Substitutions in a minibinder against ribosomal protein uL5

The target is the bacterial large ribosomal subunit protein uL5.

Target sequence: MNNLLKQYREKIAPALMANFEYKNKMAVPNLNKIVINVGVGQALKDKEFIEAVVKTLERITGQRPVKTLAKKAISNFKIREGQIIGVMVTLRGAMMWDFVEKLVKITLPRVRDFRGISPKSFDKKGSYSLGLKEYICFPEISQDEVERLHGLQVNVVTTARTEAEGRALLTELGFPFKTEENK

Starting binder sequence: MTIEEIDDQLNELFEIFQKLKKKYEEEKDEDYLEAALAVATAYQNLVWALEYKVSKVDDEDSKKKLERAKERLIEINKLVLQLLHMYDENQ

Modelled complex:
């Protein structure tokens, strides 16, 4: 069992239940899925770059990503049918917990000049989005891979019902949010 | 690319994102969701590029462009999450 998942079940969920006074355990906020996406718009014709993105995401997540294809031409948006517009992977269950543990305990602390992540990107339902520019912070990434990579967007979808619940969940999981004194 | 060229592309991407979001809300076609996510990431990359270029100048107009782009990025990120919630409701 993943250590962060064990901590969630044994310590974090009970703490959230007490803090928010939930009536039953099913109301306690939990992680639902992680959706990681890389847009490849500027490199649409660079097949080697797209394959490098696929390999990198698979190495980082342990799961094969999918290439996002435009099934229909959207000429007003400069998107043509069959064009690869991004690379995406959705993590659930064990893969999700392994990724989140790596993200909060290893990757985010390695970010250059790290001062915490912004709390501003919570939605009203307590899900969270962050961008990661520097892939080198993942332990699976070598120096020569970094030069070819664009940043990625990590979308943390939770079962929370409010921003406050989602923020409390992610804070308890170890997400290093900026504090008011850092403002 | 110049600061003005990056800003123009950011404005275009923001409009494209809003249109893709609306199309997904109306039609629930996964292609619009996936396109919106890709556009959101492209927007983020351009915000980083703009931030780099603006760091090299001492120009108030350029700083205002960067601040607007950052505010719009926060909005896009929240809207992506809303789209992901809508997708889950349709499953």
């Amino acid at each position: 069992m993943n250590n962060l998942l064990k901590q969630y079940r044994e310590k974090i969920a009970p703490a959230l239940m007490a803090n928010f006074e939930y009536k039953n355990k099913m109301a306690v906020p939990n992680l639902n899925k992680i959706v990681i996406n890389v847009g490849v718009g500027q490199a649409l014709k660079d097949k080697e770059f797209i394959e490098a993105v696929v390999k990198t995401l698979e190495r980082i997540t342990g799961q094969r990503p999918v290439k996002t294809l435009a099934k229909k031409a959207i000429s007003n948006f400069k998107i043509r049918e069959g064009q690869i517009i991004g690379v995406m992977v959705t993590l659930r269950g064990a893969m999700m917990w392994d990724f989140v543990e790596k993200l909060v305990k290893i990757t985010l602390p390695r970010v250059r000049d790290f001062r915490g992540i912004s709390p501003k990107s919570f939605d009203k339902k307590g899900s969270y989005s962050l961008g990661l520019k520097e892939y080198i912070c993942f332990p699976e990434i070598s120096q020569d891979e970094v030069e070819r990579l664009h940043g990625l967007q990590v979308n943390v979808v939770t079962t929370a019902r409010t921003e406050a619940e989602g923020r409390a969940l992610l804070t308890e999981l170890g997400f290093p949010f900026k504090t008011e004194e850092n403002k | 690319m110049t600061i003005e060229e990056i800003d123009d592309q950011l404005n275009e991407l923001f409009e494209i994102f809003q249109k893709l979001k609306k199309k997904y809300e109306e039609e629930k076609d996964e292609d619009y969701l996936e396109a919106a996510l890709a556009v959101a990431t492209a927007y983020q990359n351009l915000v980083w590029a703009l931030e780099y270029k603006v760091s090299k100048v001492d120009d108030e107009d350029s700083k205002k462009k960067l601040e607007r782009a950052k505010e719009r990025l926060i909005e896009i990120n929240k809207l992506v999450l809303q789209l992901l919630h809508m997708y889950d409701e349709n499953q």

All structures and substitution effects described here are computational predictions, not measurements.

The first candidate carries V80Q in the binder's third helix, where Val80 only grazes target Asn155. The predicted effect is positive, and the substitution is kept. Gln80 hydrogen bonds to target Ser129 and Asn155, suggesting that a longer side chain with an amide tip suits this polar strand surface.

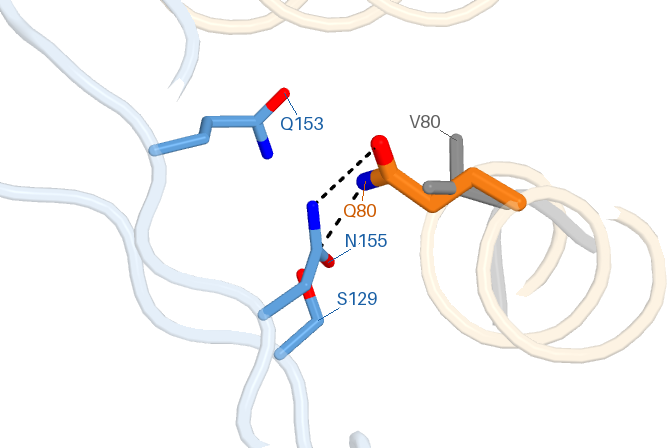
V80Q near target Ser129, Gln153 and Asn155, with the old side chain gray, the new one orange and target residues blue. These views use one predicted model apiece and draw its polar contacts as dashes; the text counts only contacts that most of the models share.

Next come Y32D and N77Q. Binder Tyr32, in the second helix, brushes target Lys72, while binder Asn77 hydrogen bonds to target Ser121 and Gln153. This candidate is expected to be a stronger binder and becomes the best design so far. Gln77 gives up Gln153 but now packs against Ser121 as well as bonding to it, and Asp32 lies near target Lys71. Closer packing or charge attraction could be responsible.

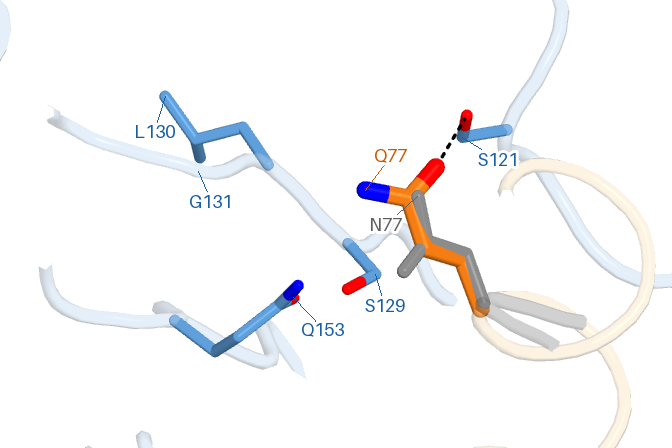
N77Q beside target Ser121, Ser129 and Gln153.

W48F shrinks a binder ring lying across target Gly131, Leu132, Lys133 and Gly151, while Q80V removes the amide bonded to target Ser129, Gln153 and Asn155. The predicted effect is neutral, so neither is adopted. Phe48 retains all but the Gly151 contact. Val80 makes no hydrogen bonds, and the contacts do not explain why undoing an earlier gain costs so little.

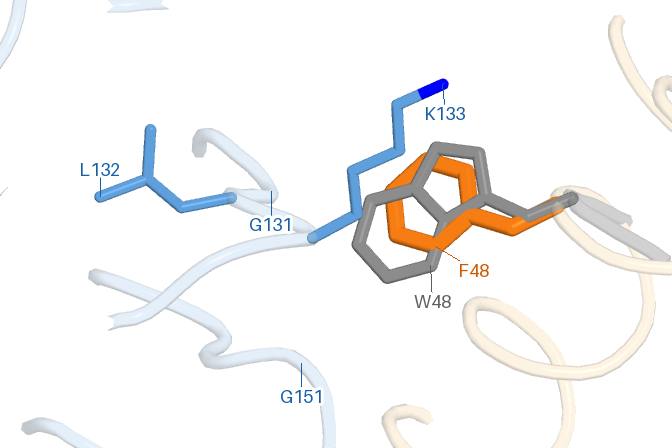
W48F against target Gly131, Leu132, Lys133 and Gly151.

K19E reverses the charge of a first-helix residue with no lasting target contact. It is predicted to be harmless but no help, and Lys19 stays. Glu19 forms a salt bridge with target Lys72, which may add little because water competes for exposed charges.

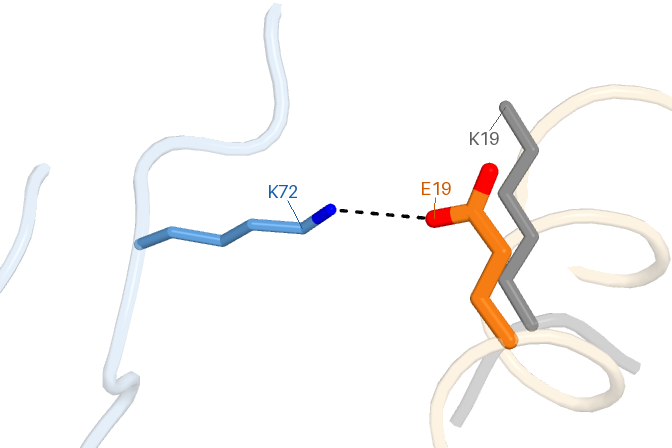
K19E near target Lys72.

Another candidate pairs L13M with Q77T. Binder Leu13 rests on target Phe77, and binder Gln77 engages target Ser121 and Ser129. The pair is predicted to destabilize the complex greatly and is dropped. Met13 still touches Phe77, but the shorter Thr77 loses the Ser121 hydrogen bond that both asparagine and glutamine make. That is a plausible cause, though Met13 may contribute.

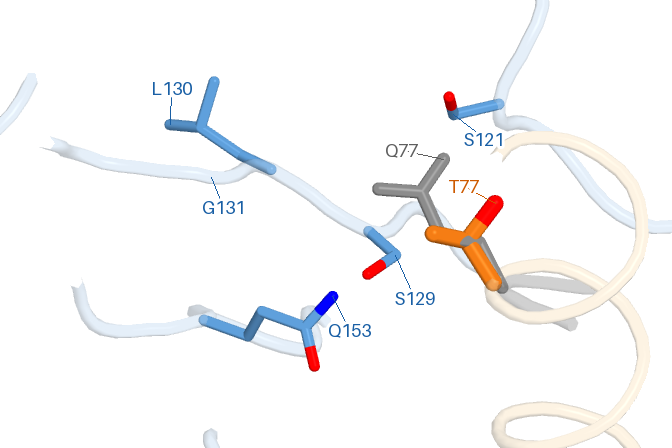
Q77T beside target Ser121, Ser129 and Gln153.

A35V and L37M alter the second helix, where Ala35 skims target Thr68 and Ile85, and Leu37 lies against target Asn37. Predicted binding is about level with the best design so far, which stands. Val35 packs against Ile85 and Met37 reaches target Met88, but binder Gln80 loses hydrogen bonds, perhaps offsetting the extra packing.

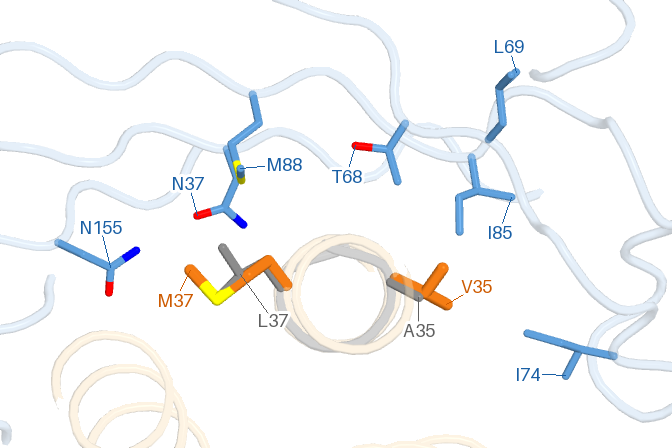
A35V and L37M among target Asn37, Thr68, Ile85 and Met88.

L46V and L84F replace binder Leu46, which touches target Phe77, and binder Leu84, which sits on target Val35, Asn155 and Val157. The predicted effect is strongly negative, so both leucines stay. Val46 falls out of contact, while Phe84 trades Val157 for target Met88 and gains a backbone hydrogen bond to target Lys33. Either substitution could spoil a close hydrophobic fit.

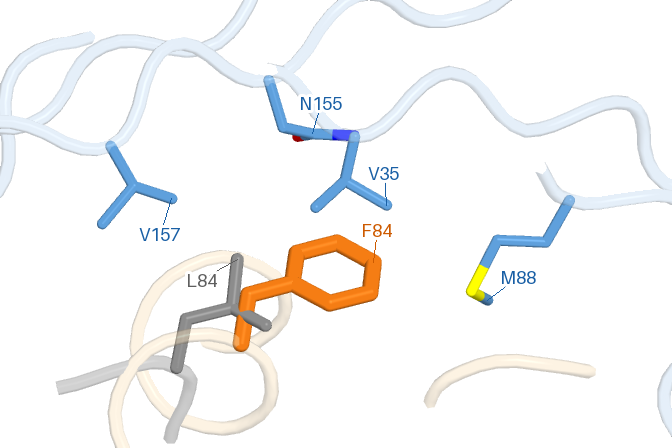
L84F near target Val35, Met88, Asn155 and Val157.

L13R and K78G change binder residues that lean on aromatic rings, target Phe77 and Phe122 respectively. A much weaker binder is expected, and both are discarded. Arg13 still meets Phe77 but brings a charge to a nonpolar contact. Gly78 loses Phe122, and glycine also tends to loosen helices, so either could be at fault.

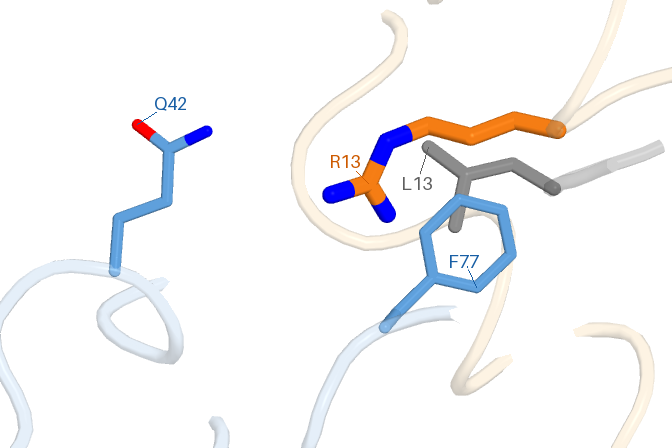
L13R near target Gln42 and Phe77.

Q9M comes together with T41A. Binder Gln9 scarcely reaches target Asn76 and Phe77, while binder Thr41 hydrogen bonds to target Asn37 and touches Val38, Gly39 and Gln153. The pair is predicted to stabilize the complex, and both carry forward. Met9 packs against Asn76 and Phe77, Ala41 settles on Asn37 and Val38, and binder Asn45 gains a hydrogen bond to the Gly39 backbone. Better cover for Phe77, a closer approach of the second helix, or both may account for the gain.

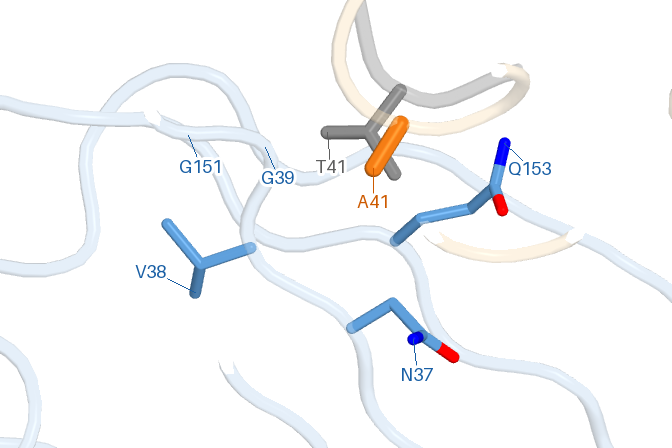
T41A beside target Asn37, Val38, Gly39 and Gln153.

E12T and A38Y follow. Binder Glu12 hydrogen bonds to the backbone and side chains of target Ser75 and Asn76, and binder Ala38 fits against target Thr68 and Ile85. Together they are predicted to be harmful and are left behind. Thr12 loses those bonds. Tyr38 makes broad new contacts, yet binder Ala41 loses its packing, so the lost bonds or crowding by the ring may be to blame.

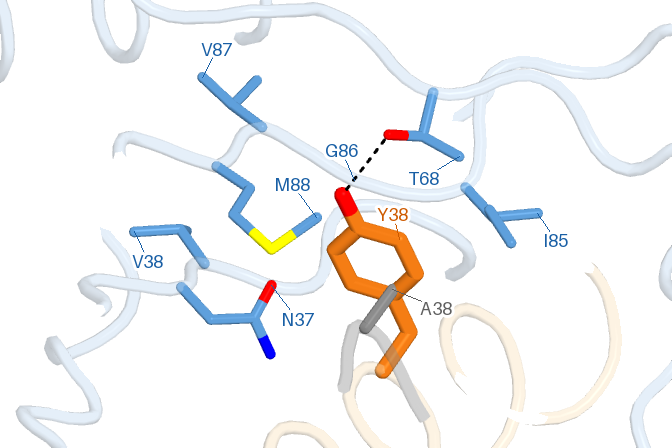
A38Y among target Asn37, Val38, Thr68, Ile85 and Gly86.

Q44N shortens a binder side chain in faint contact with target Gly131 and Gln153. The prediction hardly moves, and Gln44 remains. Asn44 packs against Gln153 and hydrogen bonds appear elsewhere, apparently without net benefit.

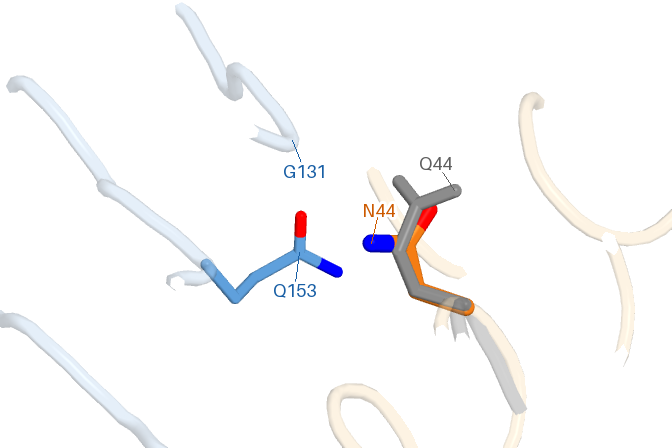
Q44N near target Gly131 and Gln153.

W48F returns alongside A40G. Binder Ala40 makes a backbone hydrogen bond to target Gln153, and binder Trp48 covers target Gly131 through Lys133, plus Gly151. Expected binding is essentially unchanged, and neither is kept. Gly40 loses its bond and Phe48 loses Gly151. Binder Gln80 also sheds hydrogen bonds, but new ones from binder Gln44 to target Leu152 and Gln153 may compensate.

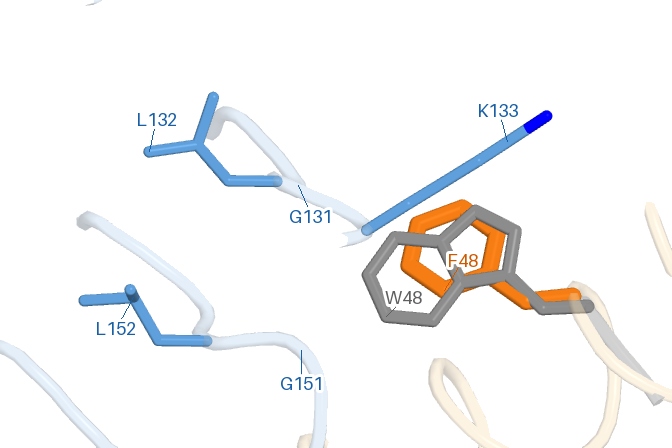
W48F beside target Gly131, Lys133, Gly151 and Leu152.

L81N and Y87D fall in the third helix. Leu81 spans target Asp123, Ser127, Tyr128, Ser129 and Asn155, whereas Tyr87 just brushes target Lys33. The candidate is expected to be a weaker binder and is rejected. Asn81 hydrogen bonds to Ser129 and Asp87 forms a salt bridge with Lys33, but packing against Tyr128 and Asn155 disappears. The new polar contacts may not repay the loss of leucine's broad coverage.

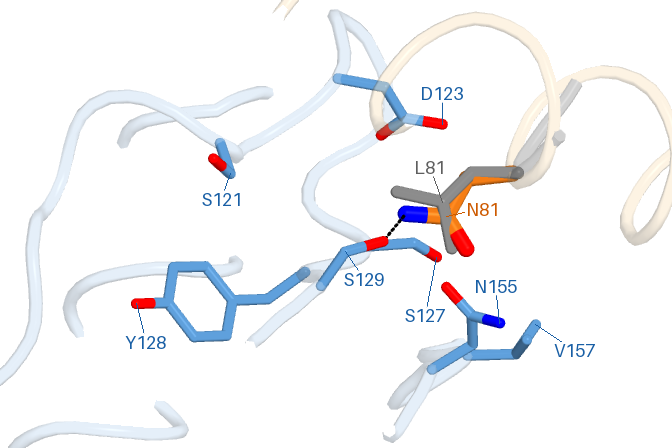
L81N among target Asp123, Ser127, Tyr128, Ser129 and Asn155.

E12Q removes the charge from the binder residue bonded to target Ser75 and Asn76. It is predicted to be harmless, though with no gain Glu12 stays. Gln12 keeps a hydrogen bond to Asn76 and touches target Phe77, suggesting that the charge itself is dispensable.

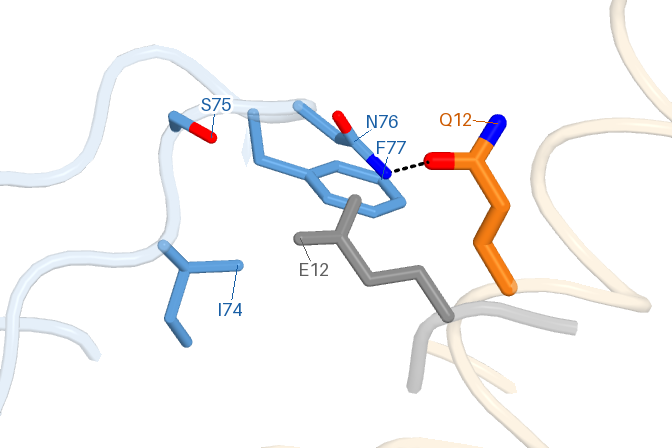
E12Q near target Ile74, Ser75, Asn76 and Phe77.

W48N removes the binder's ring from target Gly131, Leu132, Lys133 and Gly151 altogether. The predicted effect is negligible, and Trp48 is retained. Asn48 touches only Lys133, but binder Gln44 moves onto Gly131 and binder Glu51 forms a salt bridge with Lys133. Neighbors seem able to cover for the ring.

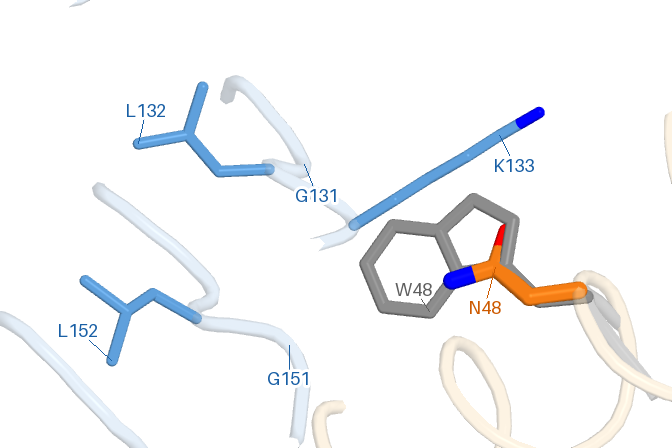
W48N beside target Gly131, Leu132, Lys133 and Gly151.

D32H is combined with L84A. Binder Asp32 lies at the edge of target Lys71, and binder Leu84 rests on target Val35, Asn155 and Val157. The pair is predicted to be very harmful and is not kept. His32 packs against target Lys72, Ala84 loses Val157, and the binder shifts, breaking contacts with target Asn76 and Phe77. Phe84 also loses Val157, which hints that leucine's fit matters, although neither candidate isolates this position.

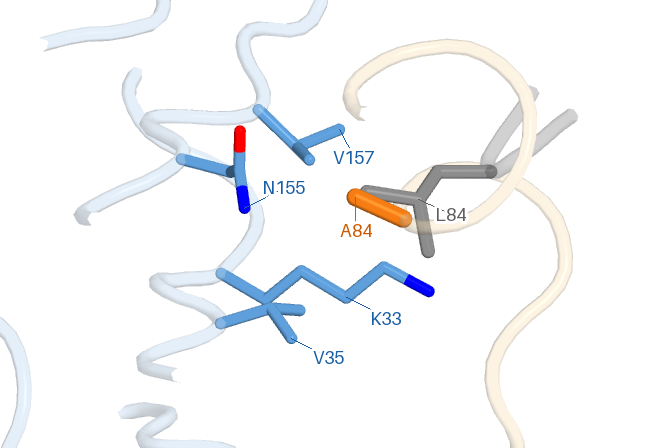
L84A near target Lys33, Val35, Asn155 and Val157.

The best design overall carries Q9M, Y32D, T41A, N77Q and V80Q. Its interface is modelled with confidence, and it is expected to be a much stronger binder than the starting design.

Final binder sequence: MTIEEIDDMLNELFEIFQKLKKKYEEEKDEDDLEAALAVAAAYQNLVWALEYKVSKVDDEDSKKKLERAKERLIEIQKLQLQLLHMYDENQ

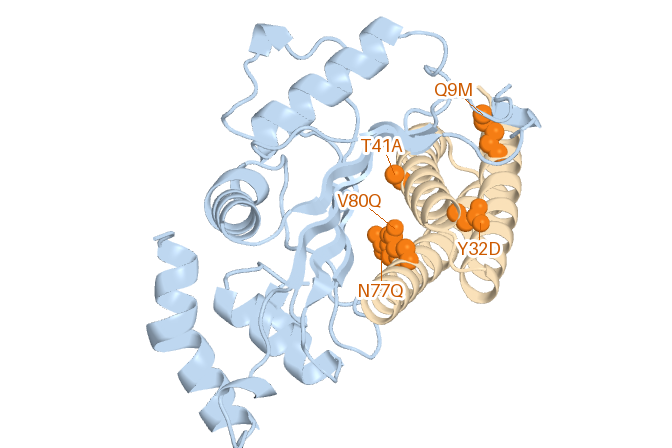
The final complex, with the target pale blue, the binder pale orange and side chains that differ from the start as orange spheres.

The predictions favor a third helix that combines packing with hydrogen bonding along the target's strands. Binder Leu81 and Leu84 supply the packing, with Lys78 against target Phe122, while glutamines at binder positions 77 and 80 reach target Ser121, Ser129, Gln153 and Asn155. Only Gln80 shows a benefit in isolation, and that benefit appears to depend on context.

They also favor nonpolar side chains at binder positions 9, 13 and 46 around target Phe77, small residues at 38 and 41, and a long polar residue at 12 for target Asn76. Binder positions 19, 44 and 48 tolerate the changes tried. Judging from paired substitutions, the choices to avoid in the binder are a much larger or smaller residue at 84, shorter ones at 12, 46 or 77, bulk at 38, charge at 13, glycine at 78 and a small polar residue at 81. An added salt bridge or hydrogen bond does not by itself promise stronger predicted binding.